Interviewer: The target is a bacterial STAS domain-containing protein: MNKPVECHIRVDPPWLMINPVGYFAEALGKKLTESVKAVNLQGLKYVIFDFSEAPVVNSNGLAALIDICENLQDTHHLEIGFCKMSNLVLEAFQIAGMNQVGTLFATVEEAKAYFGS

The starting binder is a nanobody, numbered sequentially along its chain: DVQLQESGGGSVQAGGSLTLSCTASGLFGRSYRLGWYRQAPGKERELIATILFYGKTNYKDSVQGRFIITRDNTGDNTKSTVTLQMNRLKPEDTAVYYCNTYNYFTREETWGQGTRVTVSS

This is the structural model for those sequences.
């Protein structure tokens, strides 16, 4: 019995908070893509991903995440933060070079301190 | 392990300028705040300037407008060189200056050995 995939988004300018839920593979990647497309990005400067409820990612999920982050950075000039990754997600991020895509943080609070300073 | 190498201290007359340099190596990614603290004789160590990976800076009020912090990162994000250009120096700027890193991902902090700056009146 697998939990359904969800993607919780909160807009709190200048912040876009994204909390993916479940196995971060193709299905969650598609859900994230659709959810982000529905967001009005006006007035936002930072995107913070909280992986506390997405403890495992595969290559299809990573590819989707990279595509979304590149669009947010290149088209909308948002800075990207990744928080609360499990050890498995961190290993996948290291292999994929995600530390070049965005900034890693221990917590959402550390990310806000970093970007808001 | 993060390693810090400081240079550029010395003596200067009031009104003069000095540039401090710190090379941080052993970094991983973009999560490091780099900065400078100073400690004058008989005083507590105080934070004077910080800089983030993408160039956002903060300054203590007493040095704002006189000190300029800059940062150059290697393309693989394993090294950064941070500089502190200190202009219009005053005798009260006399202190030992310490390079510092804080990692927002691991919460680890690393300190340099310190470099002495003396400003004579």
């Amino acid at each position: 019995m697998n939990k359904p995939v969800e993607c919780h988004i909160r807009v709190d300018p200048p912040w876009l908070m994204i909390n993916p839920v479940g196995y971060f593979a193709e299905a969650l990647g598609k859900k994230l893509t659709e959810s982000v497309k529905a967001v009005n990005l006006q007035g936002l400067k930072y995107v913070i991903f909280d992986f506390s409820e997405a403890p495992v990612v595969n290559s299809n999920g990573l590819a989707a995440l990279i595509d979304i982050c590149e669009n947010l950075q290149d088209t909308h000039h948002l800075e990207i933060g990744f928080c609360k990754m499990s050890n498995l997600v961190l290993e996948a991020f290291q292999i994929a070079g995600m530390n070049q895509v965005g900034t890693l943080f221990a917590t959402v609070e550390e990310a806000k301190a970093y970007f808001g300073s | 392990d993060v390693q810090l190498q400081e240079s550029g201290g010395g003596s200067v007359q009031a009104g003069g300028s000095l540039t401090l340099s710190c090379t941080a190596s052993g970094l991983f990614g973009r999560s490091y705040r780099l900065g400078w603290y100073r400690q004058a004789p008989g005083k507590e160590r105080e934070l004077i300037a910080t800089i983030l990976f993408y160039g956002k800076t903060n300054y203590k009020d007493s040095v704002q407008g006189r000190f300029i912090i800059t940062r150059d990162n290697t393309g693989d994000n394993t090294k950064s060189t941070v500089t502190l250009q200190m202009n219009r120096l005053k005798p009260e700027d006399t202190a030992v200056y310490y390079c510092n890193t804080y990692n927002y991902f691991t919460r680890e902090e690393t300190w340099g050995q310190g470099t002495r700056v003396t400003v004579s009146s």

Where do they meet?

Designer: The nanobody's three CDR loops cover the target's strand residues T103 to F105, the following A106, and helical residues including L90, Q94, N99, Q100, E110 and Y114. All structures and binding changes here are computed predictions, not observations.

Interviewer: What does the substitution F28H do in the binder's CDR1?

Designer: F28 rests against target Q94 and N99. The mutant scores below the starting design and cannot be placed reliably. Histidine's smaller, more polar ring may cover that surface less well.

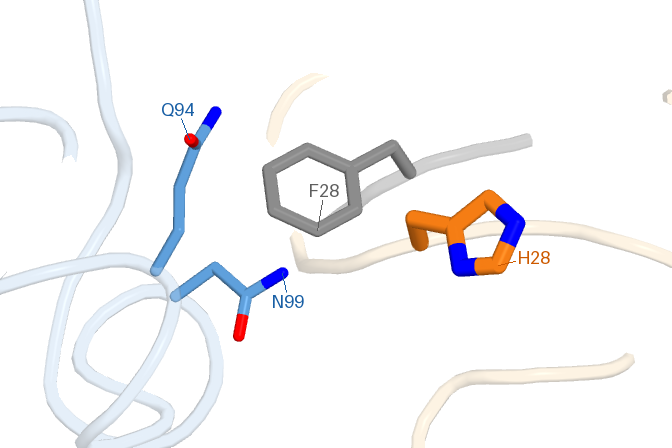
F28H beside target Q94 and N99, with the old side chain gray, the new one orange and target residues blue. Only one of the repeated predictions is pictured each time, with dashes for its possible hydrogen bonds; the text follows the consensus of the predictions, so the two can differ.

Interviewer: And F105L, in CDR3?

Designer: The binder's F105 sits against the target's L90, L104 and F105. Leucine scores above it, making this mutant the parent sequence for further changes. It keeps all three contacts, so a compact, branched side chain may suit this hydrophobic patch better. Elsewhere, binder D76 gains a backbone hydrogen bond to target Q100, while binder N58 and Y104 lose contact with target S117 and A113, respectively.

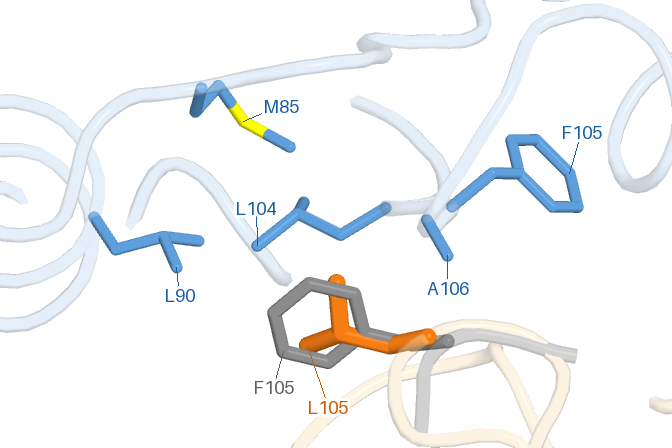
F105L among target M85, L90, L104, F105 and A106.

Interviewer: What about F28N?

Designer: This again replaces the ring lying on target Q94 and N99. It scores level with the parent sequence, so F28 stays. Asparagine hydrogen-bonds to N99, and binder N77 settles against target Q100, perhaps making up for the lost packing.

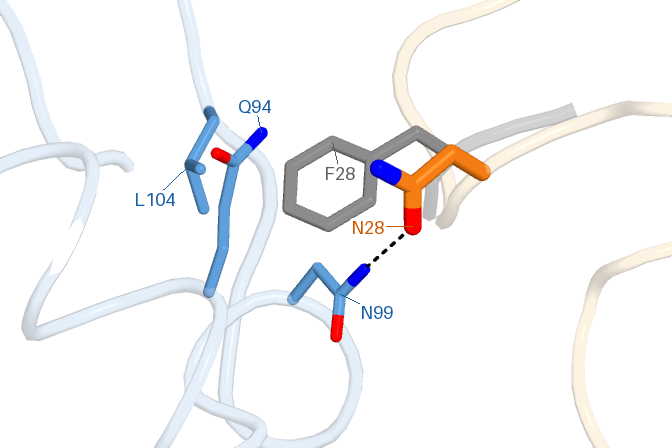
F28N near target Q94, N99 and L104.

Interviewer: How does S31Y fare in CDR1?

Designer: S31 hydrogen-bonds to the backbone of target L104. The mutant scores far below the parent sequence, and its position on the target is uncertain. A bulky ring probably cannot fit where serine reaches the strand.

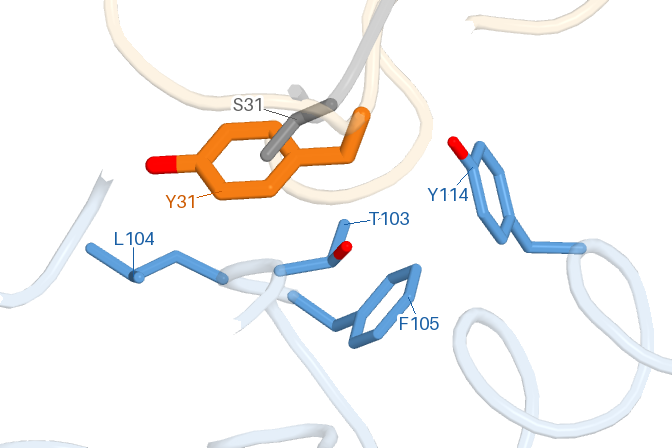
S31Y laid onto the earlier design's pose, with target T103, L104, F105 and Y114.

Interviewer: And S31R?

Designer: It replaces the same hydroxyl bonded to target L104, and also scores far below the parent sequence. No dependable pose emerges. Arginine can donate hydrogen bonds, but is probably too long to make this one.

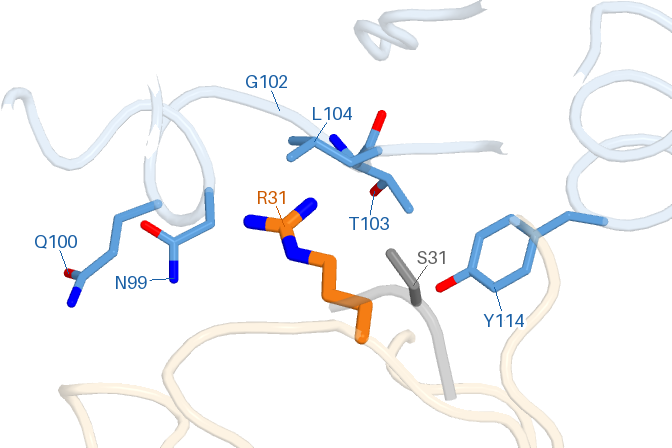
S31R laid onto the earlier design's pose, with target N99, Q100, G102, T103, L104 and Y114.

Interviewer: What happens with G29R, in the same loop?

Designer: G29 only grazes target N99. The mutant scores above the parent sequence and takes its place. The new arginine makes no lasting target contact, but binder R30 gains a hydrogen bond to the backbone of target N99, binder R107 meets target A106, and the D76 bond disappears. The benefit may be indirect, since replacing glycine restricts a loop's flexibility.

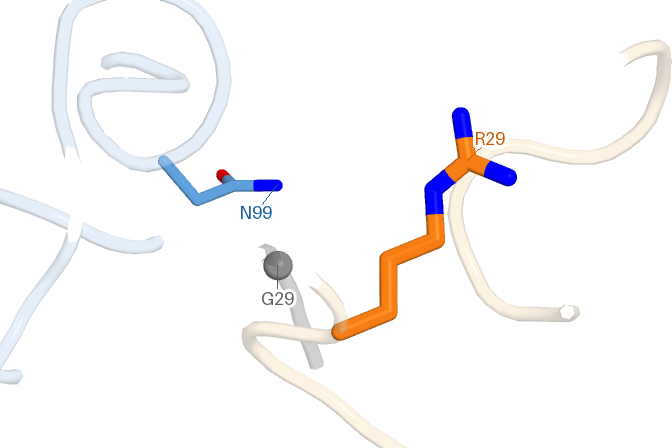
G29R near target N99.

Interviewer: What does R107H do in CDR3?

Designer: R107 lies against target A106 and E110. With histidine, the design scores far below the parent sequence and has no trustworthy placement. Shorter and mostly uncharged, histidine is probably a poor partner for the acidic E110.

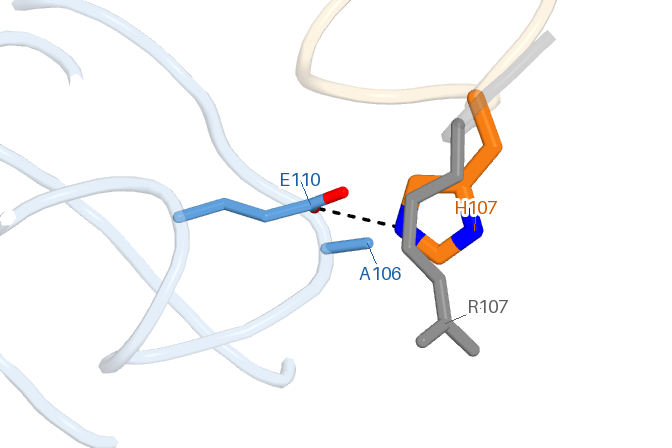
R107H beside target A106 and E110.

Interviewer: And F53H, in CDR2?

Designer: F53 just brushes target Y114. This mutant scores far below the parent sequence, leaving the binding arrangement unclear. So slight a contact doesn't explain the drop; phenylalanine might support the loop's own shape.

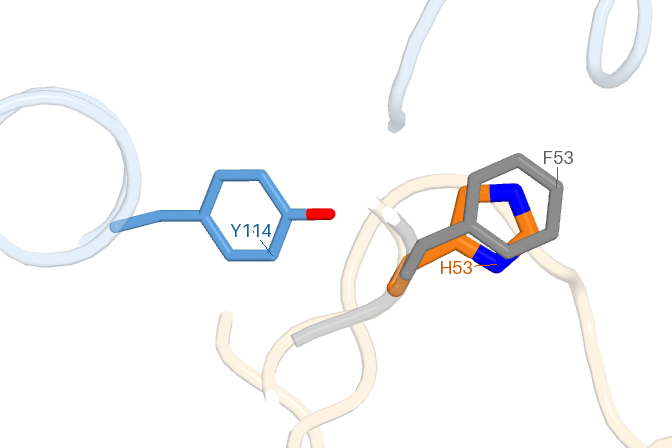
F53H laid onto the earlier design's pose, with target Y114.

Interviewer: What about Y54Q next door?

Designer: In the parent sequence, Y54 makes only glancing contact with target E79, T103 and Y114. Glutamine scores above tyrosine and is carried forward. It hydrogen-bonds to E79 and Y114 and also lies against Y114. Its flexible amide, both donor and acceptor, probably reaches partners that the rigid ring misses.

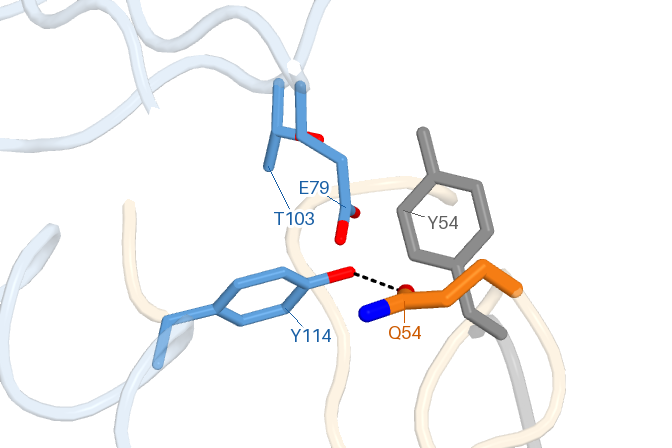
Y54Q with target E79, T103 and Y114.

Interviewer: How does S31Y behave in this updated parent sequence?

Designer: S31 still bonds to the backbone of target L104. The mutant scores far below the parent sequence, again without a reliable pose. The intervening substitutions apparently make no room for tyrosine.

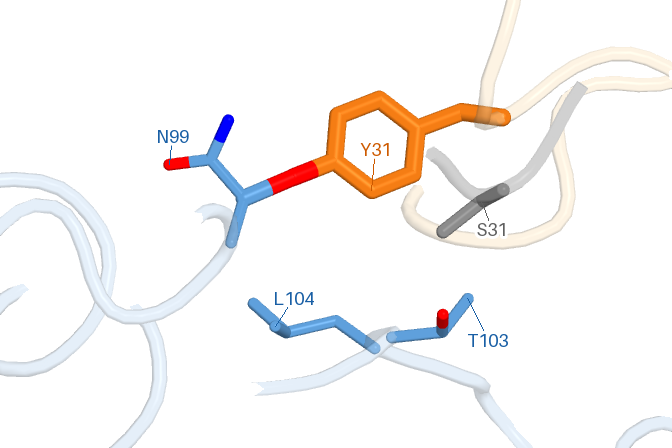
S31Y beside target N99, T103 and L104.

Interviewer: What comes of R107G?

Designer: Here R107 touches target A106 and E110 and forms a salt bridge with E110. Glycine scores far below it. The position no longer holds the target, and binder Y104 loses target A113. Taken with the histidine mutant, this suggests that arginine's reach and positive charge matter.

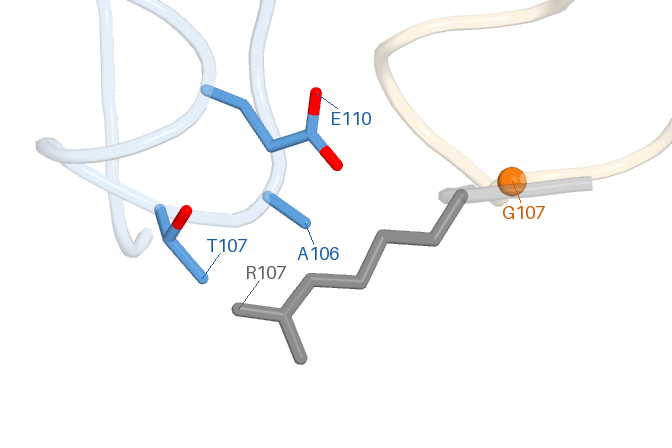
R107G near target A106, T107 and E110.

Interviewer: And Y102L, also in CDR3?

Designer: Y102 leans on target E110 and hydrogen-bonds to it. The substitution scores far below the parent sequence. Leucine keeps no stable target contact, and binder Y104 again loses target A113. Leucine lacks both tyrosine's length and a hydroxyl for the carboxylate, which probably accounts for the fall.

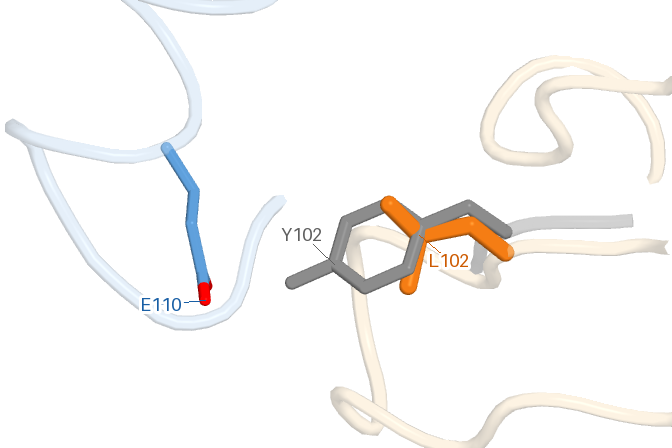
Y102L near target E110.

Interviewer: What about Y102P?

Designer: It replaces that same partner of target E110. Proline, too, scores far below the parent sequence, and the complex is poorly defined. It cannot supply the hydrogen bond and may also distort the loop.

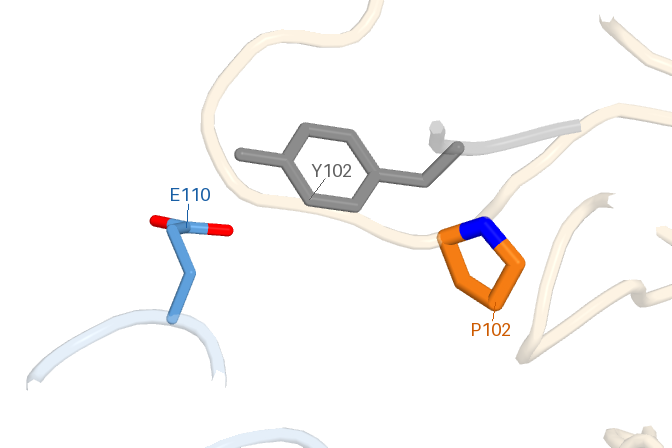
Y102P laid onto the earlier design's pose, with target E110.

Interviewer: How does L105K fare?

Designer: The binder's L105 nestles against target L90, L104 and F105. The lysine mutant scores far below the parent sequence, with no convincing placement. Burying a charge among those hydrophobic side chains is likely to be costly.

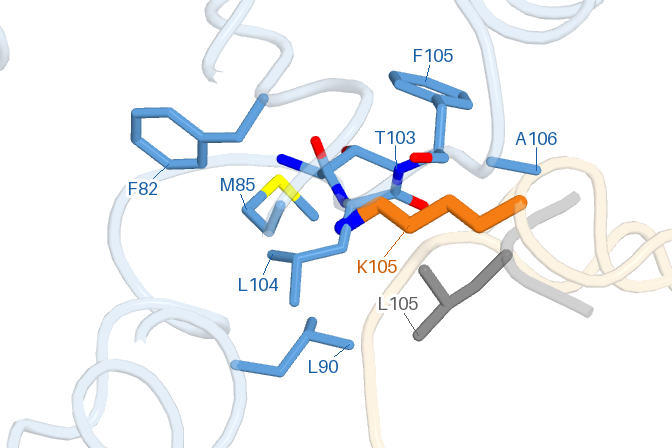
L105K laid onto the earlier design's pose, with target F82, M85, L90, T103, L104, F105 and A106.

Interviewer: And Y104L?

Designer: The binder's Y104 spans target F105, E110, A113 and Y114, and its backbone hydrogen-bonds to that of target A106. Leucine scores far below tyrosine, and the pose becomes doubtful. It could make the backbone bond in principle, so the missing broad ring is the likelier cause.

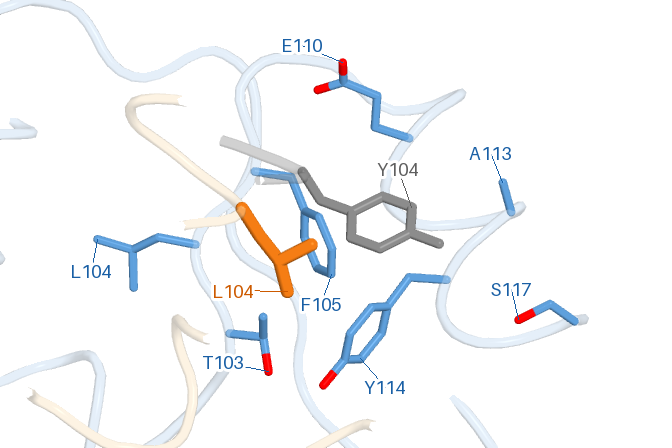
Y104L among target T103, L104, F105, E110, A113, Y114 and S117.

Interviewer: What does S31T do?

Designer: It adds a methyl group to the serine bonded to target L104's backbone. The result scores far below the parent sequence and cannot be positioned with confidence. Threonine keeps a hydroxyl, so all the substitutions here point to a space too tight for added bulk.

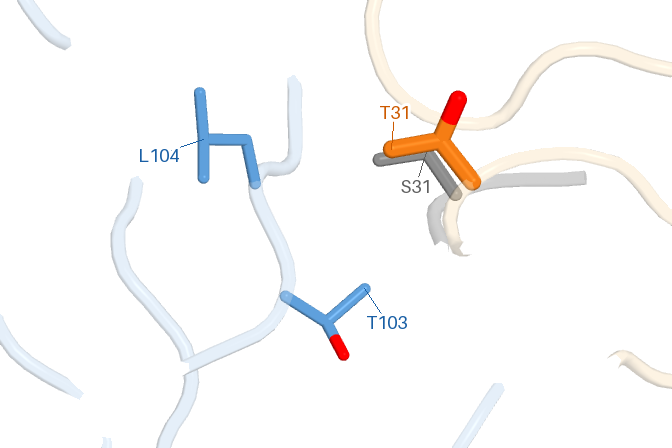
S31T beside target T103 and L104.

Interviewer: And F53D?

Designer: F53 has only its faint contact with target Y114. The mutant scores below the parent sequence, though aspartate skims Y114 in much the same way. As with histidine, the contacts don't explain the loss.

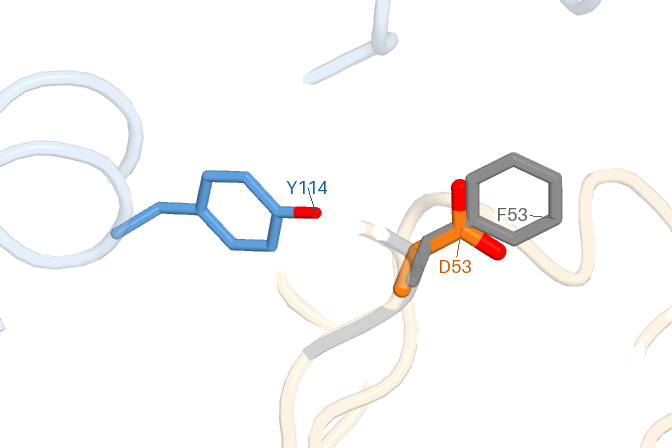
F53D near target Y114.

Interviewer: Which design comes out best overall?

Designer: The one carrying F105L, G29R and Y54Q. It scores far above the start, with a confidently predicted interface: DVQLQESGGGSVQAGGSLTLSCTASGLFRRSYRLGWYRQAPGKERELIATILFQGKTNYKDSVQGRFIITRDNTGDNTKSTVTLQMNRLKPEDTAVYYCNTYNYLTREETWGQGTRVTVSS

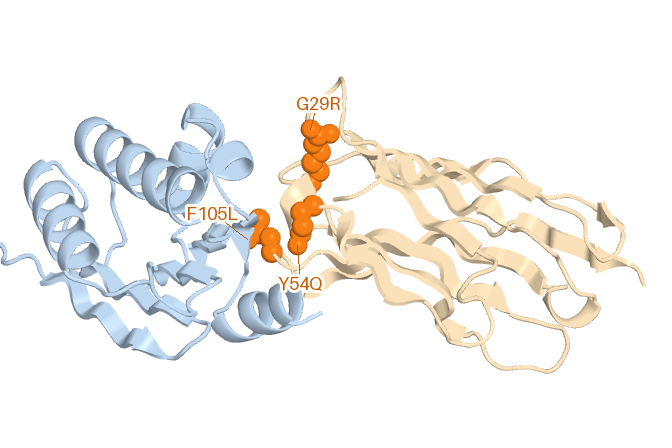
The final complex, with the target pale blue, the binder pale orange and side chains differing from the start as orange spheres.

Interviewer: So what does this target want from a binder?

Designer: The predictions favor a CDR3 with leucine at 105 for the target's hydrophobic L90, L104 and F105, a broad aromatic ring at 104, and Y102 and R107 offering target E110 a hydroxyl and a positive charge. In CDR1, they favor a small serine at 31 for the backbone of target L104, and arginine over glycine at 29. R30 bonds to the target backbone at N99, Q100 and Y114, though no substitution tests it. Position 28 accepts phenylalanine or asparagine. In CDR2, they favor phenylalanine at 53 and an amide at 54 to link target E79 and Y114.

They argue against extra bulk at 31, lysine at 105, histidine at 28, polar replacements at 53, leucine at 104, and shortening either side chain that holds E110 from positions 102 and 107.